# Mutating a minibinder against a glutaredoxin domain-containing protein

The starting design is a helical minibinder of 65 residues that rests its second and third helices, and the loop after each, against a glutaredoxin domain-containing protein from Rhabditidae.

Starting design: SRAERAERIVERRFPRLYARQSDFFRDFFRNYFRQRGGSASDEEEIAAALKTALLFFPEEIERLQ

Target: MGGSASTPPKPALSEHSKQIVEEVKQHAVVIYTKDGCGYCVKAKNELYEDGITYTEKNLNTVAKVIPNPQEYINGLMDLTRQRTVPQIFICGKFVGGYTELNALRPNLAKILETCSLDKGETLRREFASKI

Here is the predicted structure of the unmutated complex.
């Protein structure tokens, strides 16, 4: 085997990645989407059906209103190490896409209650360790 | 099953957390692996599932007490 190099070194966070870290901490659930994304629709429908408030950040819309949209998108993808949408953050933590959201579904409301009690240290520490 | 294997790993590594949250881990792993079908890369998928499931219990990790 090629040793421990199977996981690339974590890159330093860009300014856009750092901005995104702070943005996702401001909402209990943040979902990044694109137009025409079927799993994004499934994710939003599940959140709606379960009465869970979420903040949608559609990358097509974001691209129209910021000066460097590709750098913003690159910052997101570098942060999460995922190139597909949806990209879902819960309590400031990146959980993944639709598969992970669906797996959390029976317990998501309870998790969100716990998040409002958690202090930012835990979330910041996990993010700083580049999870 | 992969779901059962993941659940036993949590029970072994974090017994106090598992005693308190066994329903969460059972639900999460069953739902996670139902969507993903059987795979020859079980170890990698189990590790990914564990990483996601444990995101929400940093204070409960036994190592930190």
């Amino acid at each position: 085997m090629g040793g421990s190099a199977s996981t690339p070194p974590k890159p330093a966070l860009s300014e856009h990645s750092k901005q995104i870290v702070e943005e996702v901490k401001q909402h209990a659930v943040v979902i990044y989407t694109k137009d025409g994304c079927g799993y994004c629709v499934k994710a939003k429908n599940e959140l709606y059906e379960d009465g869970i408030t979420y903040t949608e950040k559609n990358l097509n819309t974001v691209a129209k209103v910021i000066p460097n949209p590709q750098e913003y998108i690159n910052g997101l993808m570098d942060l999460t190490r995922q190139r597909t949408v949806p990209q879902i953050f819960i309590c400031g933590k990146f959980v993944g896409g639709y598969t992970e959201l669906n797996a959390l579904r029976p317990n998501l409301a309870k998790i969100l209650e716990t998040c409002s009690l958690d202090k930012g240290e835990t979330l910041r520490r996990e993010f700083a360790s580049k999870i | 099953s992969r779901a059962e294997r993941a659940e036993r790993i949590v029970e072994r590594r974090f017994p106090r957390l598992y005693a308190r949250q066994s329903d969460f881990f059972r639900d999460f792993f069953r739902n996670y692996f139902r969507q993903r079908g059987g795979s020859a890369s079980d170890e990698e998928e189990i590790a990914a599932a564990l990483k996601t499931a444990l995101l929400f219990f940093p204070e409960e990790i036994e190592r930190l007490q």

The binder's F24, D27, F28, N31, Y32, Q35 and R36 follow a mostly helical stretch of the target from T99 to I111, and binder T52 meets target E100. Binder L55 and F56 cover K93 and V95 on the target's strands, with F56 also reaching I90, L104 and I111.

All structures and outcomes here are a structural model's predictions, plausible but untested by experiment.

## Trial 1: Y32R

Binder Y32, in helix 2, lies against target T99, E100 and A103. What happens when it becomes arginine?

The variant is predicted to bind far worse than the starting design, and the model cannot place it reliably. Arginine could in principle pair with E100, but its flexible chain probably cannot replace the broad packing surface of the ring.

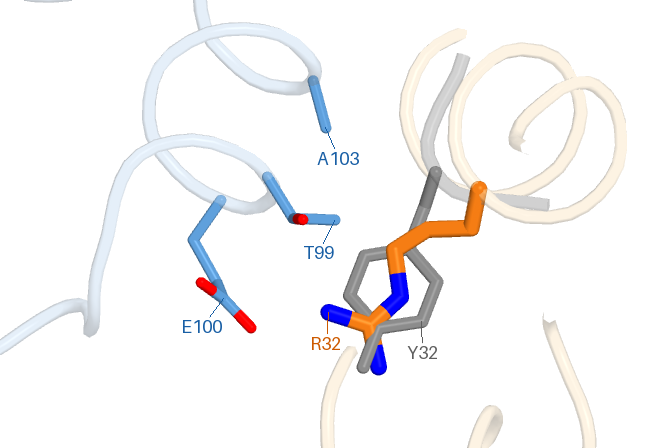
Y32R is laid onto the earlier pose, with the old side chain gray, the new one orange and target T99, E100 and A103 blue. Dashes in these pictures mark polar contacts in a single prediction; the text counts only contacts that most of the models share.

## Trial 2: E4R

Binder E4 sits in helix 1 and has no lasting contact with the target. Does reversing its charge matter?

It does: this is a better predicted binder, and E4R is carried forward in the running best. R4 makes no steady contact either, so the interface contacts do not explain the gain.

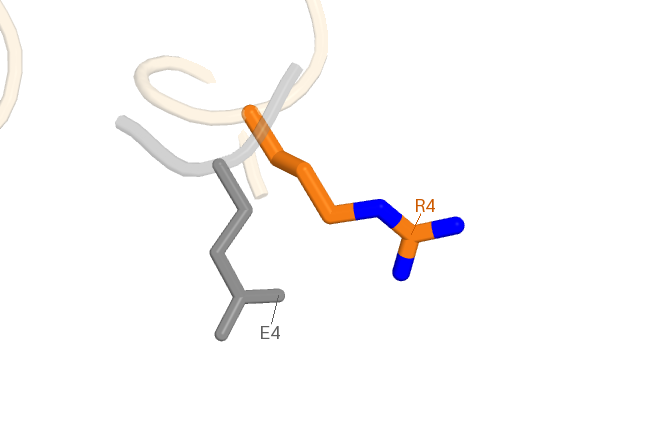
E4R is shown with no target residue near enough to draw.

## Trial 3: Q21E

Binder Q21, in helix 2, only grazes target F127 and A128. How does glutamate fare here?

The design is predicted to bind worse than the running best. E21 holds no contact and the pose shifts: binder F24 leaves target L104 and N107 for K110, while binder F28 leaves A103 for packing and a backbone hydrogen bond with N107. The new charge may disfavor the original seating of helix 2.

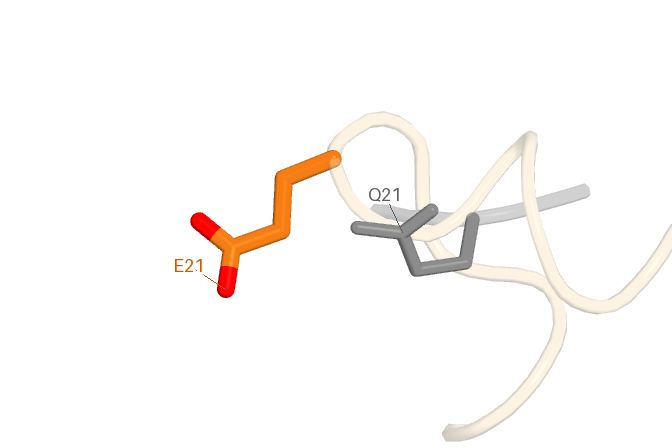
Q21E is shown with the old binder laid onto the new pose.

## Trial 4: F28L

Binder F28, in helix 2, rests on target A103 and L104. What follows from a change to leucine?

The result is a far poorer predicted binder with no dependable pose. Leucine is hydrophobic too, but it is smaller and branched, and probably fails to cover this patch as the flat ring does.

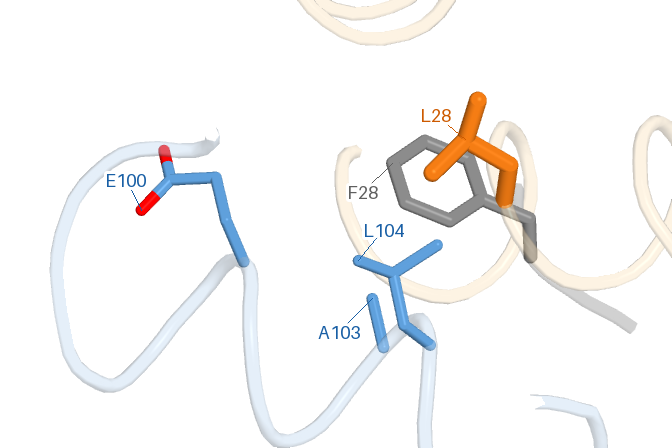
F28L is laid onto the earlier pose beside target E100, A103 and L104.

## Trial 5: E59F

Binder E59, in helix 4, makes no steady target contact. What does phenylalanine do in its place?

Predicted binding is about the same, and the mutation is not kept. F59 finds no partner, which suggests that added hydrophobic surface is of little use without something to pack against.

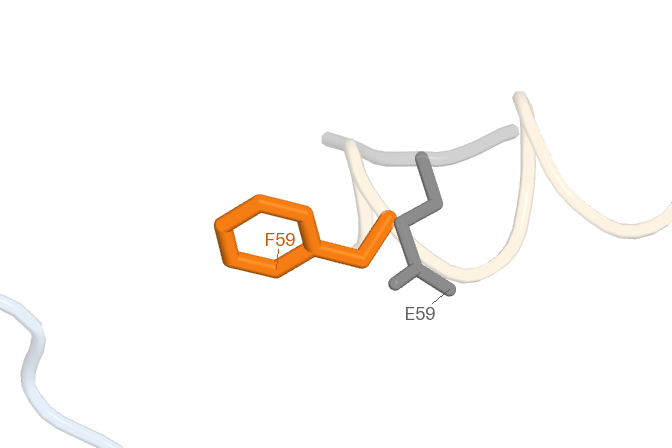
E59F is shown with the old binder laid onto the new pose.

## Trial 6: L55F

Binder L55, in helix 3, sits against target K93 and V95. How does phenylalanine compare?

It is predicted to bind far worse, and no reliable placement emerges. The larger, stiffer ring may not fit where leucine lies against the target's strand, even though both side chains are nonpolar.

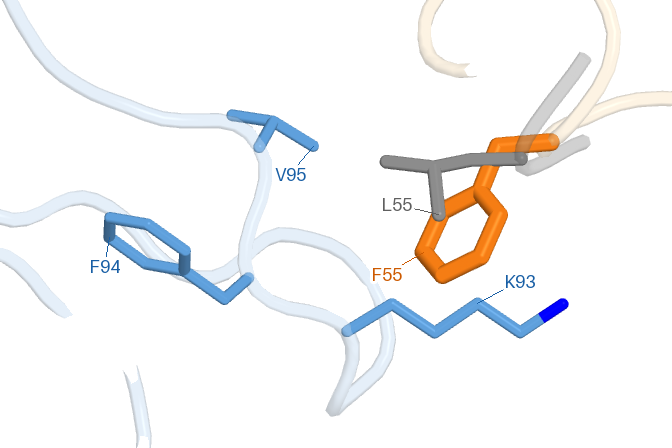
L55F appears beside target K93, F94 and V95.

## Trial 7: A40V

Binder A40 lies in the loop between helices 2 and 3, without a regular target partner. What is the effect of valine?

There is no appreciable change in predicted binding, so the running best keeps alanine. V40 also stays out of the interface, and the loop apparently tolerates its extra bulk.

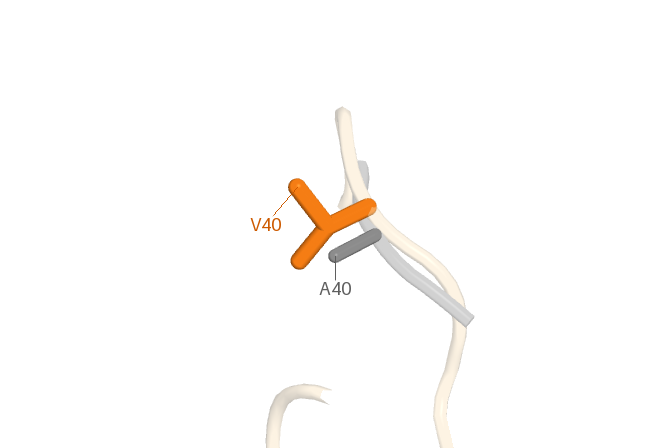
A40V is shown with no target residue near enough to draw.

## Trial 8: F56Y

Binder F56, in the loop after helix 3, nestles among target I90, K93, V95, L104 and I111. What comes of adding a hydroxyl to make tyrosine?

The variant is a poorer predicted binder. Y56 hydrogen-bonds to the backbone of I90, and binder L55 gains a backbone hydrogen bond with K93, but the ring no longer touches L104. The new bonds probably do not repay the lost packing and the cost of stripping water from a hydroxyl in a largely nonpolar site.

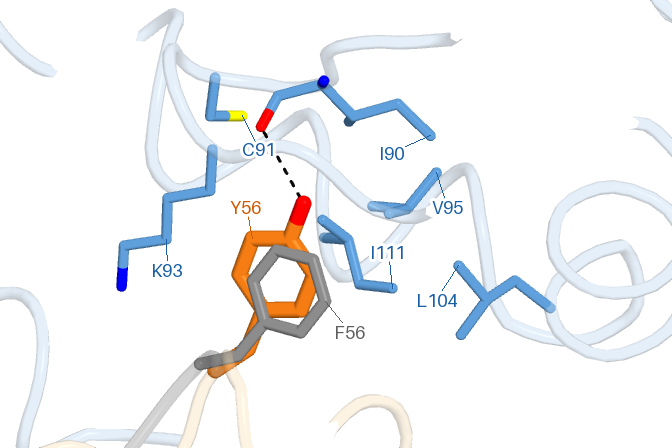
F56Y appears among target I90, C91, K93, V95, L104 and I111.

## Trial 9: Y32D

Binder Y32 still covers target T99, E100 and A103. How does the design respond to aspartate there?

It is predicted to bind far worse, with no trustworthy pose. Aspartate removes the ring, as arginine did, and its negative charge may also repel E100.

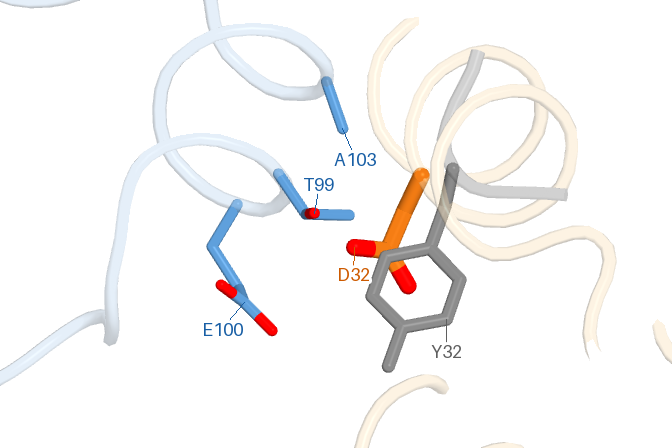
Y32D is laid onto the earlier pose beside target T99, E100 and A103.

## Trial 10: Q21Y

Binder Q21 brushes target F127 and A128. Does tyrosine change the picture?

The variant is predicted to bind about as well as the running best and is not retained. Y21 forms no lasting contact. Since glutamine's light touch seems dispensable, the earlier loss with glutamate more likely came from its charge.

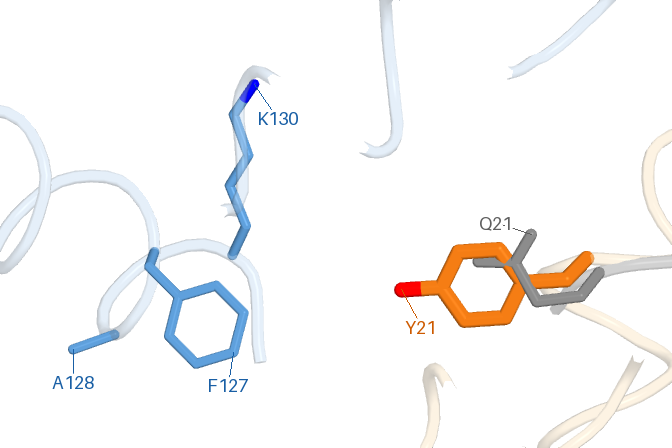
Q21Y appears near target F127, A128 and K130.

## Trial 11: F24P

In the running best, binder F24 in helix 2 leans on target L104 and N107. What happens with proline?

This is a far poorer predicted binder, which the model cannot dock with confidence. Proline removes the aromatic surface and, lacking a backbone amide hydrogen, may also disturb the helix. The trial cannot separate these effects.

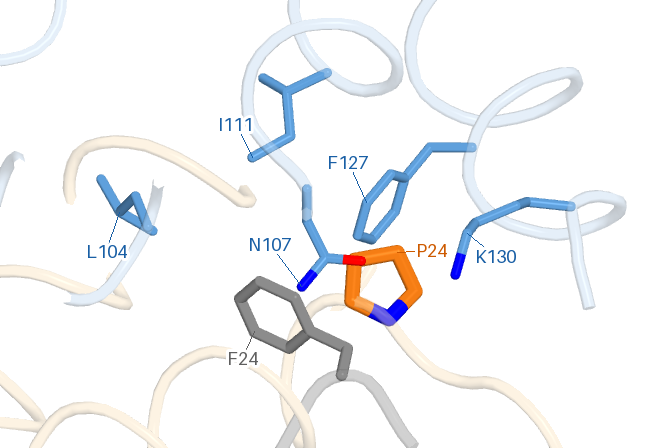
F24P is laid onto the earlier pose near target L104, N107, I111, F127 and K130.

## Trial 12: F28M

Binder F28 contacts target A103 and L104. How does methionine serve at this position?

The design is predicted to bind far worse and has no convincing pose. Both flexible methionine and branched leucine fall short, suggesting that this patch needs the size or flatness of a ring as well as hydrophobicity.

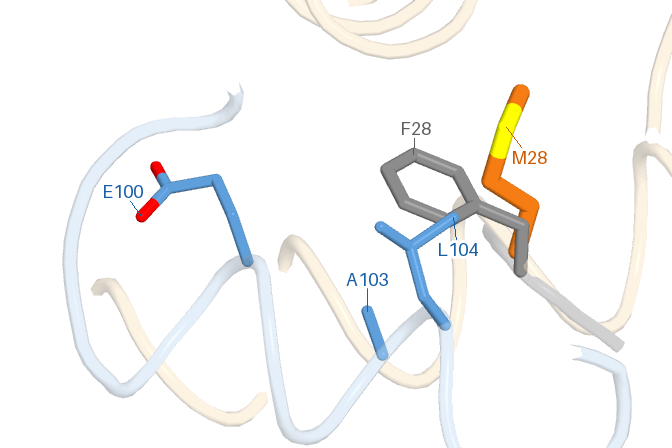
F28M is laid onto the earlier pose beside target E100, A103 and L104.

## Trial 13: P58E

Binder P58, at the start of helix 4, has no steady target contact. What does glutamate do here?

The variant is predicted to bind better, making E4R/P58E the running best. E58 lightly touches target K93, while binder E59 now lies near the like-charged target D118. Attraction to the lysine may outweigh that repulsion, although removing proline's backbone constraint could also contribute.

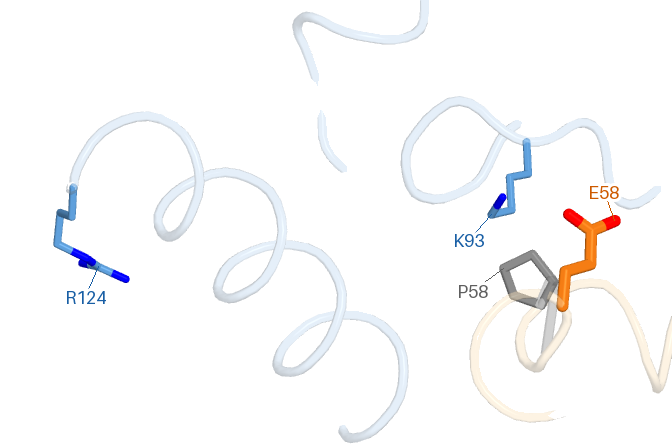
P58E appears near target K93 and R124.

## Trial 14: Q35L

Binder Q35, in helix 2, lies against target T99 and N102, hydrogen-bonding to N102 and to the backbone of T99. What is the outcome with leucine?

Predicted binding is essentially unchanged, and glutamine stays. L35 cannot form those hydrogen bonds, but it touches Y98 as well as T99 and N102. The added packing may compensate, since exposed hydrogen bonds compete with water and often contribute little.

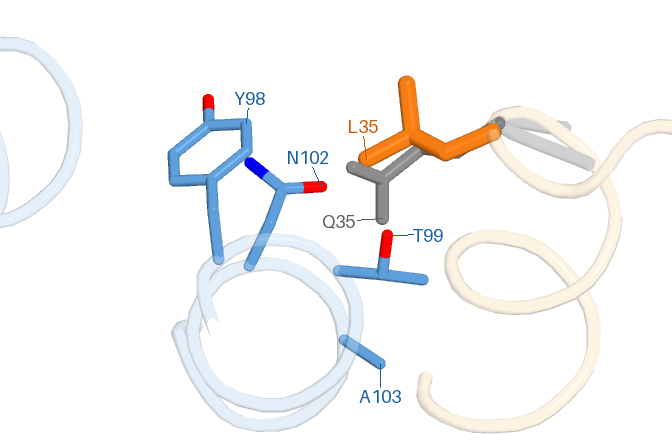
Q35L appears beside target Y98, T99, N102 and A103.

## Trial 15: Y32K

The ring of binder Y32 spans target T99, E100 and A103. How does lysine compare?

Lysine gives a far poorer predicted binder. K32 forms a salt bridge with E100, but the ring's packing is gone, and binder Q35 no longer packs against N102. Binder E59 also moves away from target D118. With arginine, aspartate and lysine all faring badly, the likely common cause is trading an aromatic surface for a charged group.

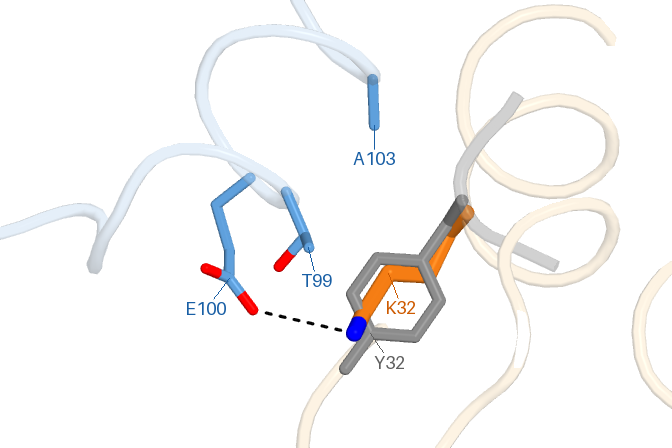
Y32K appears beside target T99, E100 and A103.

## Trial 16: E45I

Binder E45, in helix 3, has no persistent contact with the target. Does isoleucine make a difference?

Yes, the design is predicted to bind far worse. I45 makes no steady contact either, yet binder T52 loses target E100 and binder F56 loses I90 and K93, while binder L55 gains a backbone hydrogen bond with K93. The effect seems indirect, perhaps through a change in how helix 3 sits.

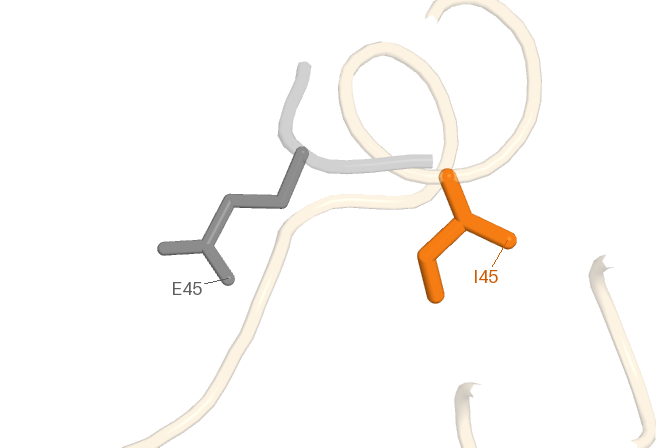
E45I is shown with the old binder laid onto the new pose.

## Trial 17: N31R

Binder N31, in helix 2, touches target A103. What happens when it becomes arginine?

This is a better predicted binder, and N31R joins E4R/P58E in the running best. R31 keeps the contact with A103, reaches P106, and hydrogen-bonds to both the side chain and backbone of N102. Its length probably brings hydrogen-bond donors to partners that asparagine could not reach.

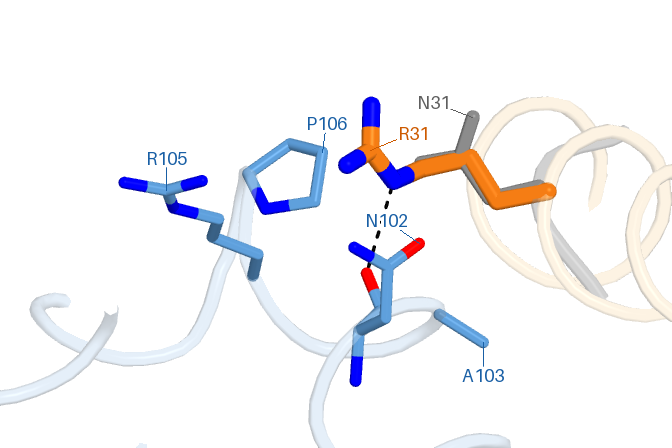
N31R appears beside target N102, A103, R105 and P106.

## Trial 18: E58A

In the running best, binder E58 now forms a salt bridge with target K93. What is the effect of alanine?

The two designs are predicted to bind about equally well, so glutamate remains. A58 has no steady contact, which implies that the salt bridge adds little. The gain from P58E may therefore owe more to removing proline than to adding charge.

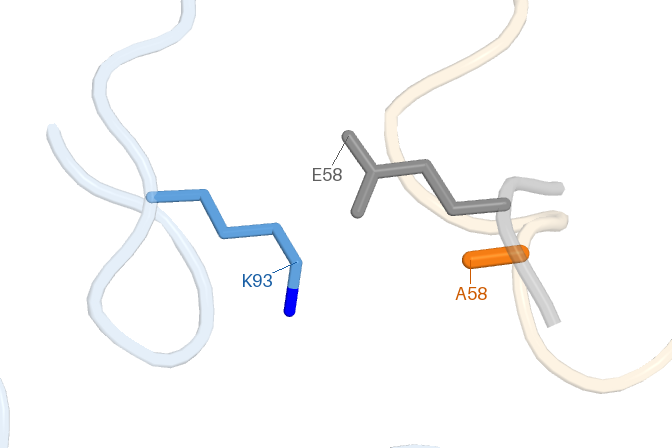
E58A appears near target K93.

## The best design and what the target wants

The best design overall is E4R/N31R/P58E. It is predicted to bind far better than the start, and its interface is modelled with confidence.

Final design: SRARRAERIVERRFPRLYARQSDFFRDFFRRYFRQRGGSASDEEEIAAALKTALLFFEEEIERLQ

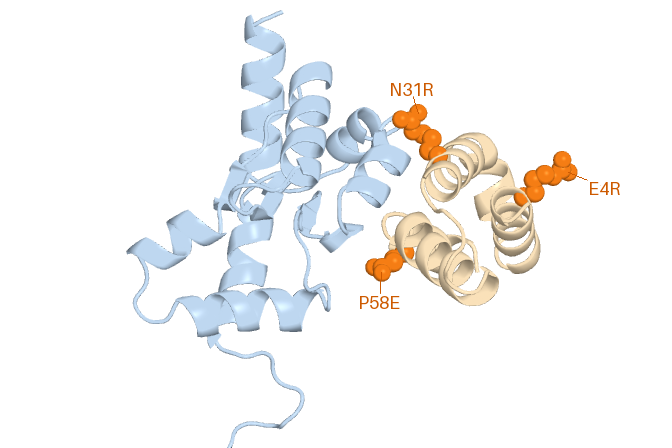
The final complex shows the target in pale blue, the binder in pale orange and the side chains changed by E4R/N31R/P58E as orange spheres.

The predictions favor aromatic side chains at binder positions 24, 28 and 32, lying along the target from T99 to N107. Beside them, they favor leucine at 55 and phenylalanine at 56 over the target's strands around I90, K93 and V95. Shape appears to matter at these central positions, where even conservative mutations lower predicted binding.

Around the edge, the predictions favor arginine at binder position 31, reaching target N102 and P106. Position 35 accepts glutamine or leucine, and position 58 accepts glutamate or alanine in place of proline. Away from the interface, they prefer arginine to glutamate at 4 and glutamate to isoleucine at 45, for reasons that direct contacts do not reveal.

In the binder, the predictions argue against proline at 24, aliphatic replacements at 28, charged residues at 32, phenylalanine at 55, tyrosine at 56 and glutamate at 21. Above all, they favor adding polar contacts only where the central packing stays intact.